Client: What is the target?

Consultant: A TNT domain-containing protein from Eubacteriales, possibly just one domain of it.

Target sequence: MPAGTIIDRYGSQWGKYTSPAGVPYEQRALPYIENPNAYHKYEVLKPIDNVTISEIAPAFEQVGGGIQYELPNNIKKLKELDYIKEIK

Client: Which site does this nanobody address? My starting sequence is: QVQLVESGGGLVQAGGSLRLSCAASGFTVSSYSMWWYRQAPGKEREWVAAIDAGGGDTWYADSVKGRFTISRDNAKNTVYLQMNSLKPEDTAVYYCNVELRLRGGYIGEYWGQGTQVTVSA

In silico complex, binder last:
Amino acid sequence: MPAGTIIDRYGSQWGKYTSPAGVPYEQRALPYIENPNAYHKYEVLKPIDNVTISEIAPAFEQVGGGIQYELPNNIKKLKELDYIKEIK
Amino acid sequence: QVQLVESGGGLVQAGGSLRLSCAASGFTVSSYSMWWYRQAPGKEREWVAAIDAGGGDTWYADSVKGRFTISRDNAKNTVYLQMNSLKPEDTAVYYCNVELRLRGGYIGEYWGQGTQVTVSA
């Protein structure tokens, strides 16, 4: 995953599942109701290896079909290692 | 089938110790970050501690730092919370948590039934 990539997530910093920034909520097929307060956006500061890219299956009465990035570590650790930073 | 079972709670006097266990099935604990929340009556859920996948890095809330230790035994597929120097304000139900990708492509957040910790003065 190259530096400058913008990713986002609905979830705590202990998870590792993200999407390209701006993927519509219904394409993420999350098991909970959309909560704007759980929304976080990150910029990649240096290349991240071992990212798994996949298409999200339909689930939880949502259509799915969004792109998912599975990061190699949780968000907190990647921030501490200066791989990502939180942005607005 | 993903399942988390918390155990090890109980009644303990202030200054005492307890070790909580979180037995996992349906996934490998070393492949995911795992964390503990607690919830006292009438209060919001509070994050307590976290451990990363594989590497053994740990994080603690300021209220428990130096007193609590999160750890993992991969052979038993179990996460622990060692709680020392317990205080009455540590009284809560404790839950272990994981977020993982299920077979079929879903992301799920899971937690167990919780285990009650009660610390008496």
């Amino acid at each position: 995953m190259p530096a400058g990539t913008i990713i986002d997530r609905y979830g705590s910093q202990w998870g590792k599942y993200t999407s390209p920034a701006g993927v519509p909520y219904e394409q993420r097929a999350l098991p909970y109701i959309e909560n704007p307060n759980a929304y976080h956006k990150y910029e990649v500061l240096k290349p991240i290896d071992n990212v798994t890219i996949s298409e999200i299956a339909p689930a939880f009465e949502q259509v799915g079909g969004g792109i998912q990035y599975e990061l190699p570590n949780n968000i907190k650790k990647l921030k501490e290692l200066d791989y990502i930073k939180e942005i607005k | 089938q993903v399942q988390l079972v918390e155990s090890g709670g109980g009644l303990v006097q202030a200054g005492g110790s307890l070790r909580l266990s979180c037995a996992a099935s349906g996934f490998t604990v070393s492949s995911y970050s795992m964390w503990w929340y607690r919830q006292a009556p009438g209060k919001e859920r509070e994050w307590v501690a976290a451990i990363d996948a594989g590497g053994g890095d740990t994080w603690y809330a300021d209220s428990v730092k130096g007193r609590f230790t999160i750890s993992r035994d991969n052979a038993k597929n179990t996460v622990y919370l060692q709680m020392n120097s317990l205080k009455p304000e540590d009284t809560a139900v404790y839950y272990c948590n994981v977020e993982l990708r299920l077979r079929g492509g879903y992301i799920g957040e899971y937690w167990g039934q919780g285990t009650q910790v009660t610390v008496s003065a």

Consultant: Numbering each chain sequentially, rather than by an antibody scheme, the target's site spans a loop bearing Trp14, a helix bearing Lys77, strands bearing Arg9, Tyr17 and Gln68, and loops around Pro31 and Phe60. All structures here are models, and their effects on binding are computed, not measured. Each variant is built on and compared with the incumbent, the best design so far.

Client: In the binder's CDR3, Tyr106 rests against target Ala59 and Phe60, and Gly108 grazes Pro31. Is Y106N/G108L favourable for binding?

Consultant: Favourable, by prediction, so it becomes the incumbent. Asn106 keeps those contacts and hydrogen-bonds to the target's Ala57 backbone, while Leu108 packs on target Pro31 and Tyr32. Binder Gly104 and Gly105 gain backbone hydrogen bonds to Ala57 and Gln68, and binder Ile107 trades Gln68 for Leu30. The loop seems better seated, though neither mutation can be credited alone.

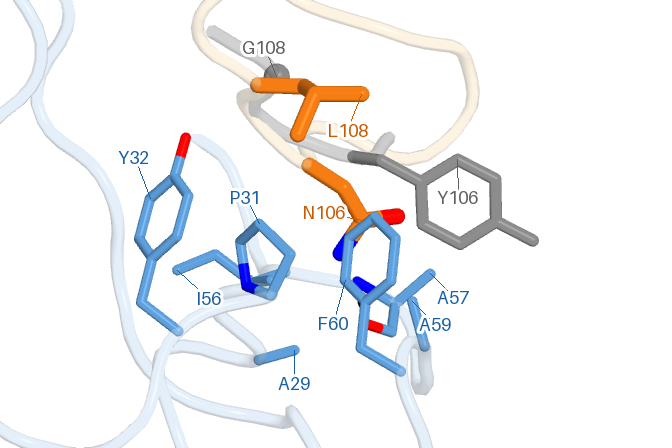
Y106N/G108L near target Pro31, Tyr32, Ala57 and Phe60, with old side chains gray, new ones orange and target residues blue. These views use one predicted model apiece and draw its polar contacts as dashes; the discussion ignores those that don't recur across predictions.

Client: The binder's own Tyr32, in CDR1, just brushes target Tyr17. Does Y32W make a better or a worse binder?

Consultant: A much worse one, as modelled. No reliable pose emerges. The larger ring may not fit, but so light a contact explains little.

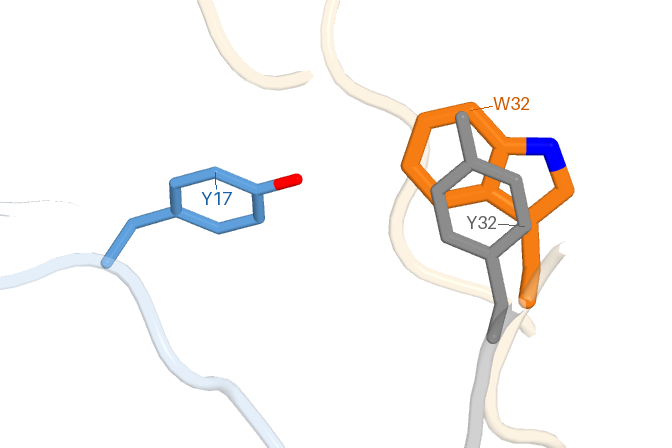
Y32W beside target Tyr17.

Client: Asp52 in CDR2 forms a salt bridge with target Lys77. Is D52I an upgrade or a downgrade?

Consultant: A large predicted downgrade, with no convincing complex. Isoleucine cannot pair with lysine's positive charge, which probably accounts for it.

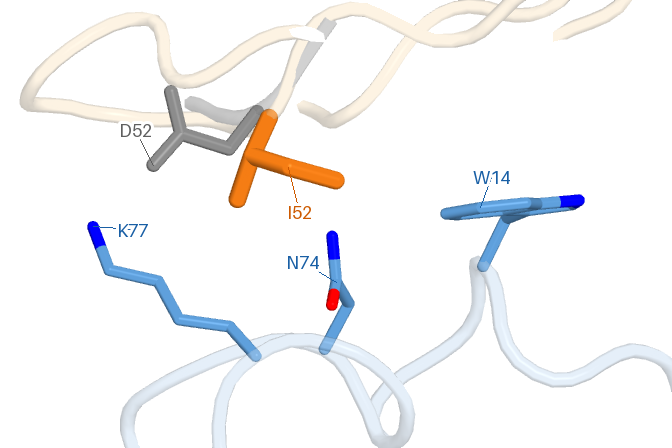
D52I, overlaid on the earlier pose, near target Trp14, Asn74 and Lys77.

Client: Arg101 in CDR3 lies against target Tyr17 and hydrogen-bonds to Ser54 and Gln68. Does R101H weaken binding?

Consultant: Yes, it is expected to. His101 retains Tyr17 and Gln68 but loses Ser54, and binder Asn106 slips off Phe60. Those losses need not be the cause; the ring may simply sit awkwardly in this loop.

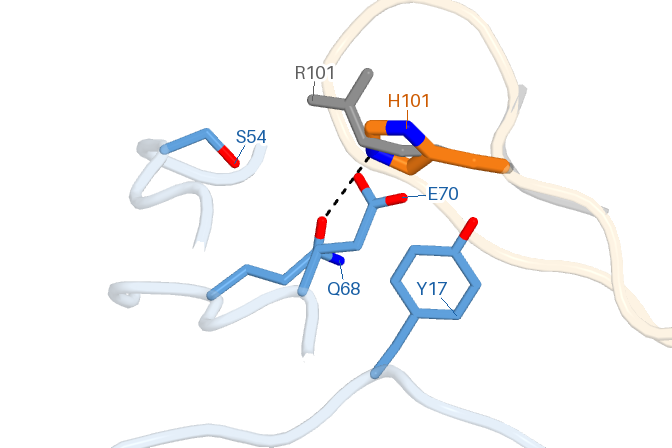
R101H among target Tyr17, Ser54 and Gln68.

Client: CDR3's Gly105 hydrogen-bonds through its backbone to target Gln68, and Glu109 has a backbone hydrogen bond with target Tyr32. Is G105Y/E109D favourable or unfavourable?

Consultant: Unfavourable, the prediction says. Both new residues lose those bonds and make only glancing contact. Binder Leu108 gains Phe60, but binder Asn106 leaves Ala57 and Ala59, and Ile107 leaves Leu30. The loop appears displaced, by either mutation or both.

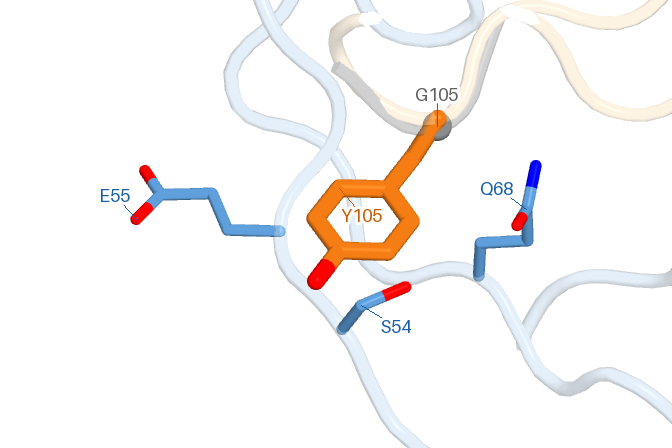
G105Y, from G105Y/E109D, near target Ser54, Glu55 and Gln68.

Client: Back to binder Arg101, with its contacts to target Tyr17, Ser54 and Gln68. Is the binder better or worse with R101P?

Consultant: Better, as computed, and this is the new incumbent. Pro101 keeps only the Tyr17 packing, while binder Leu102 takes over Phe60 from Asn106. Arginine's hydrogen bonds are evidently dispensable. Proline restricts the backbone and may hold CDR3 in a useful shape, which histidine would not do.

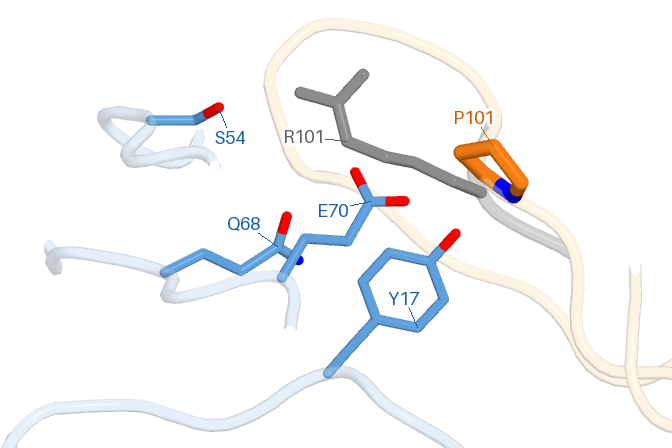
R101P among target Tyr17, Ser54 and Gln68.

Client: So CDR3's Leu102 now sits against target Phe60. Would L102H be an upgrade or a downgrade?

Consultant: A steep downgrade in the modelling. His102 hardly reaches Phe60, and a new hydrogen bond from binder Asn106 to the target's Ala29 backbone does not compensate. That aromatic ring probably prefers a nonpolar neighbour.

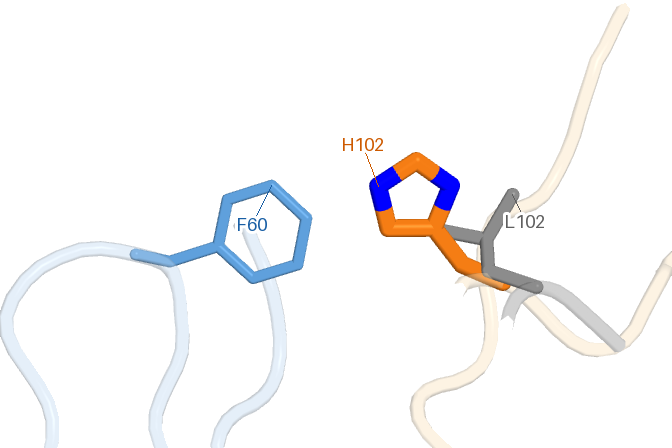
L102H beside target Phe60.

Client: Binder Gly105 still has its backbone bond to target Gln68. Does G105Q alone make a weaker binder?

Consultant: Yes, a weaker one is predicted, although Gln105 keeps that bond and adds packing on target Ser54. The contacts don't explain it. Perhaps the loop needs glycine's backbone freedom, which would also fit the tyrosine variant.

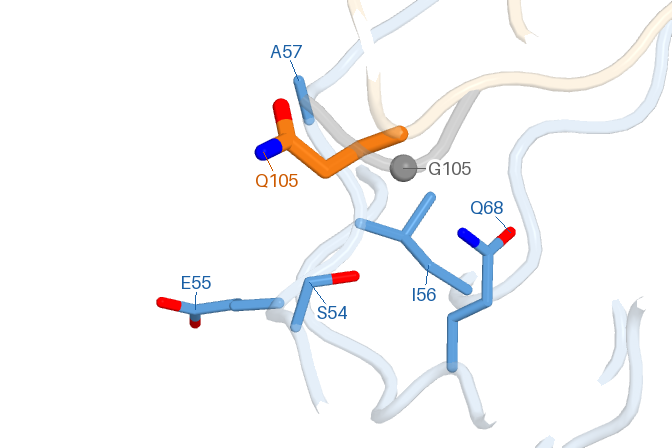
G105Q near target Ser54, Glu55 and Gln68.

Client: Glu99 in CDR3 forms a salt bridge with target Arg9 and leans on Tyr17. Is E99M favourable?

Consultant: Strongly unfavourable, by prediction, with no dependable pose. Methionine has a similar reach but no charge, so Arg9 is presumably left without its partner.

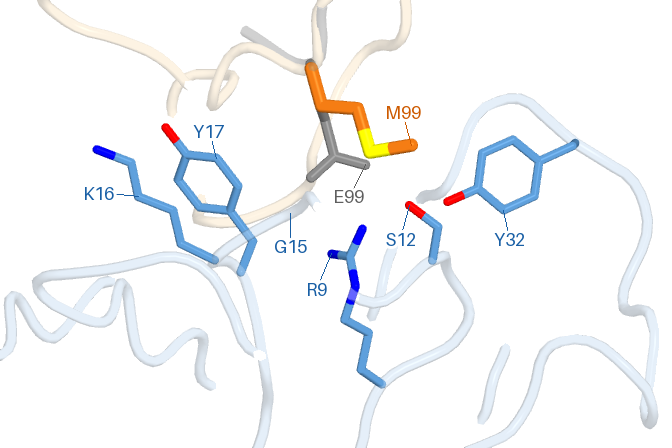
E99M, overlaid on the earlier pose, near target Arg9 and Tyr17.

Client: Ser31 in CDR1 skims target Lys16, and Ala50 in CDR2 packs on Trp14. Better or worse with S31I/A50N?

Consultant: Far worse, as computed; the pair yields no trustworthy complex. A larger, polar asparagine could disrupt the hydrophobic seat for Trp14, but the isoleucine may contribute too.

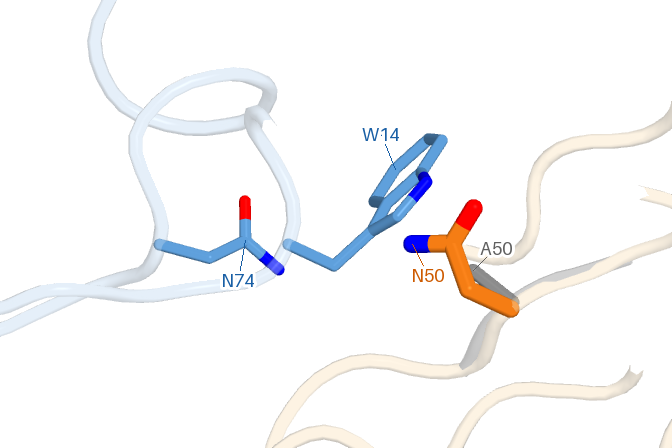
A50N, from S31I/A50N, overlaid on the earlier pose near target Trp14 and Asn74.

Client: CDR1's Ser33 hydrogen-bonds to target Asn74. Upgrade or downgrade for S33H?

Consultant: A major predicted downgrade, again with no settled pose. Histidine can hydrogen-bond too, but is probably too large for the space serine occupies.

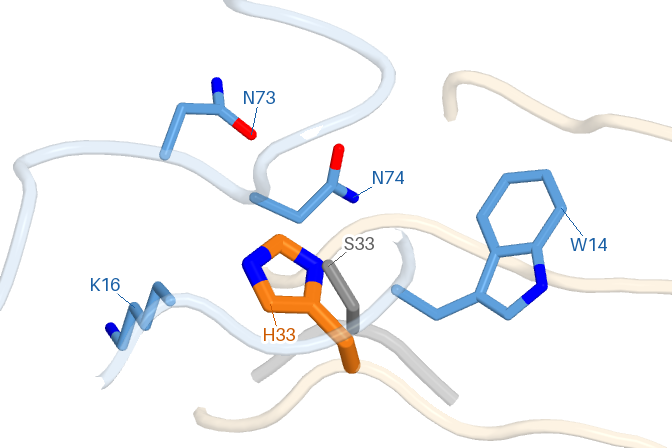
S33H near target Trp14, Lys16 and Asn74.

Client: Binder Asn106 hydrogen-bonds to the target's Ala57 backbone and contacts Ala59. Does N106P weaken binding?

Consultant: Yes, greatly, in the prediction. Pro106 packs on Ala59 and Phe60 but cannot donate a hydrogen bond. Binder Gly104 and Gly105 also lose their backbone bonds, and Ile107 loses target Leu30, suggesting that asparagine anchors this whole stretch.

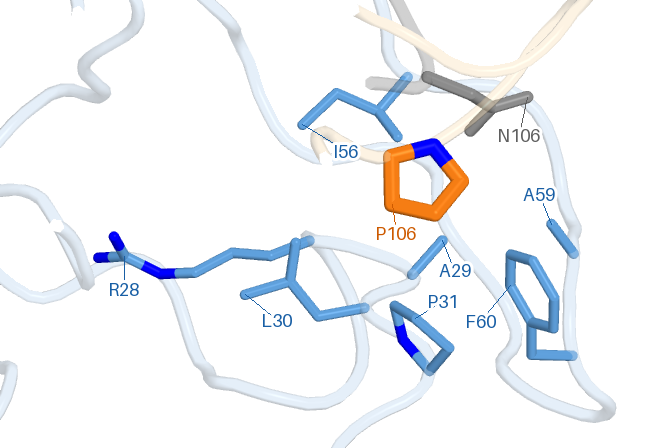
N106P near target Leu30, Ala59 and Phe60.

Client: Take binder Ser31, grazing target Lys16, together with that Asn106 at Ala57 and Ala59. Is S31T/N106K favourable or unfavourable?

Consultant: Very unfavourable, as modelled. Thr31 still only grazes Lys16. Lys106 lies on Ala59 and Phe60 without the Ala57 bond, and binder Ile107 loses Leu30. That resembles the proline variant, making position 106 the likelier cause, though it is not isolated here.

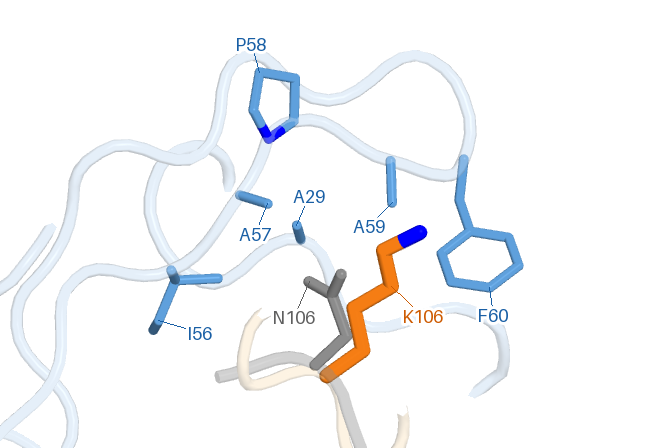
N106K, from S31T/N106K, near target Ala57, Ala59 and Phe60.

Client: CDR3's Gly104 shares a backbone-to-backbone hydrogen bond with target Ala57. Does G104R give a better or a worse binder?

Consultant: A better one, by prediction, so it takes over as incumbent. Arg104 preserves that bond and lays its side chain against target Glu55. The added packing probably helps, and opposite charges may too, although no salt bridge is modelled.

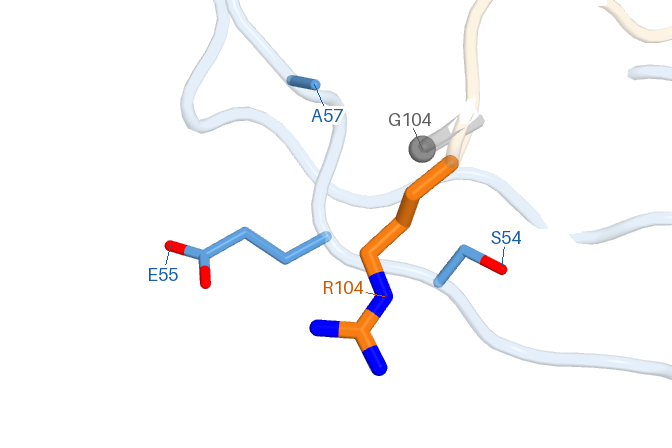
G104R near target Ser54, Glu55 and Ala57.

Client: Returning to binder Glu99, paired with target Arg9 and touching Tyr17, is E99Y an upgrade or a downgrade?

Consultant: A large computed downgrade, without a credible pose. Tyrosine might be expected to stack against either neighbour, but like methionine it lacks the negative charge this spot seems to need.

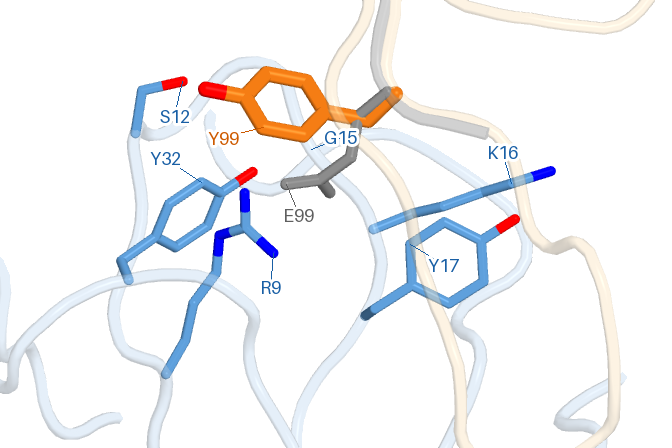
E99Y, overlaid on the earlier pose, near target Arg9 and Tyr17.

Client: Binder Asn106 still engages target Ala57 and Ala59. Does restoring the original residue, N106Y, weaken binding?

Consultant: Yes, the predicted weakening is large. Tyr106 packs on Ala59 and Phe60 but lacks the Ala57 bond. Binder Leu102 loses Phe60, and Arg104 loses Glu55 and Ala57. This isolates asparagine's value in the present loop, where tyrosine's bulk may also push neighbours away.

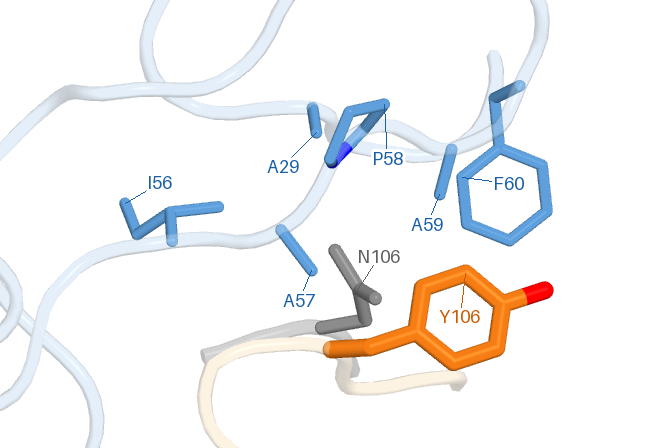
N106Y near target Ala57, Ala59 and Phe60.

Client: Binder Arg104 packs on target Glu55 and bonds to Ala57 through its backbone. Is R104S favourable?

Consultant: Heavily unfavourable, as predicted. Ser104 loses both interactions and only brushes Ala57. It may lack the reach for Glu55, but why the backbone bond goes, when glycine managed it, is unclear.

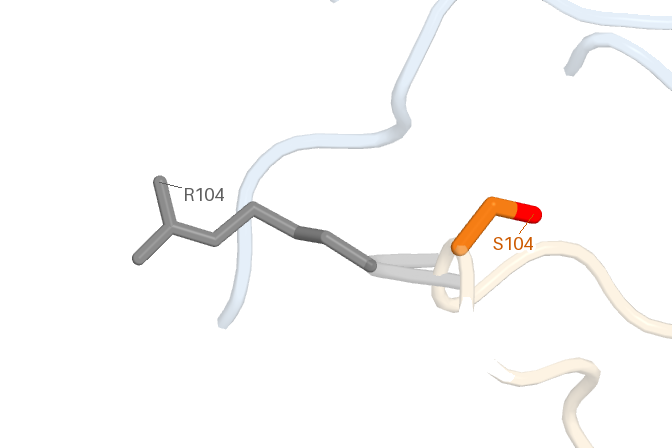
R104S, with the old binder overlaid on the new pose and no target residue close enough to draw.

Client: Consider binder Glu99, at target Arg9 and Tyr17, along with Gly105, backbone-bonded to Gln68. Better or worse with E99R/G105Y?

Consultant: Much worse by prediction, with no reliable placement. Arg99 would face the like charge of target Arg9, and position 105 again loses its glycine. Either could hurt, and their shares cannot be separated.

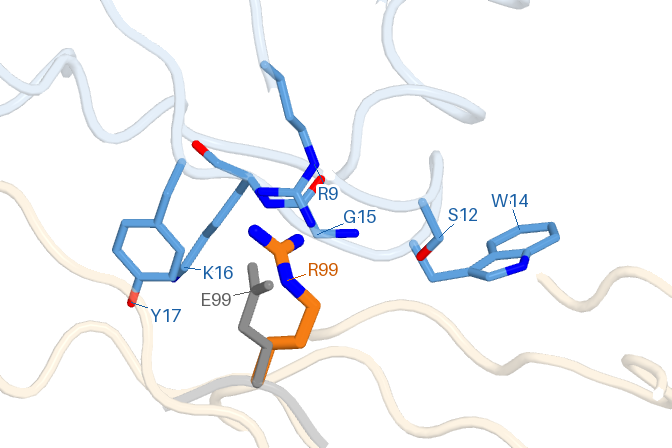
E99R, from E99R/G105Y, overlaid on the earlier pose near target Arg9, Lys16 and Tyr17.

Client: Which design comes out best overall?

Consultant: The incumbent carrying R101P/G104R/Y106N/G108L, all in CDR3. It is predicted to bind far better than the starting design, with a confidently modelled interface.

Final sequence: QVQLVESGGGLVQAGGSLRLSCAASGFTVSSYSMWWYRQAPGKEREWVAAIDAGGGDTWYADSVKGRFTISRDNAKNTVYLQMNSLKPEDTAVYYCNVELPLRRGNILEYWGQGTQVTVSA

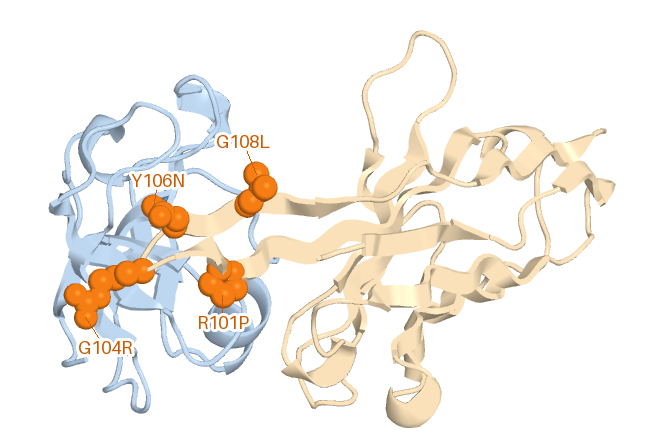
The whole final complex, with the target pale blue, the binder pale orange and side chains that differ from the start as orange spheres.

Client: What does this target want from a binder?

Consultant: The predictions favour acidic side chains opposite its positive charges: binder Glu99 for target Arg9, and binder Asp52 and Asp57 for target Lys77. Target Trp14 sits against binder Trp35, Trp47, Ala50 and Trp59, with Trp59 also reaching the helix at Lys76, Lys77 and Glu80, though the tryptophans and Asp57 are untested. Binder position 33 suits a small serine that hydrogen-bonds to target Asn74.

In CDR3, they favour rigid Pro101 against target Tyr17, nonpolar Leu102 on Phe60, long, positive Arg104 along Glu55, flexible Gly105 by Gln68, and compact, polar Asn106 bonding to the Ala57 backbone. Binder Ile107 and Leu108 add hydrophobic cover at target Leu30 and Pro31, and Glu109 keeps a backbone bond with target Tyr32.

By these predictions, avoid removing the charge at binder position 52 or 99, enlarging 32, 33 or 105, putting histidine at 101 or 102, shortening 104 to serine, or trading Asn106's hydrogen bond for extra packing.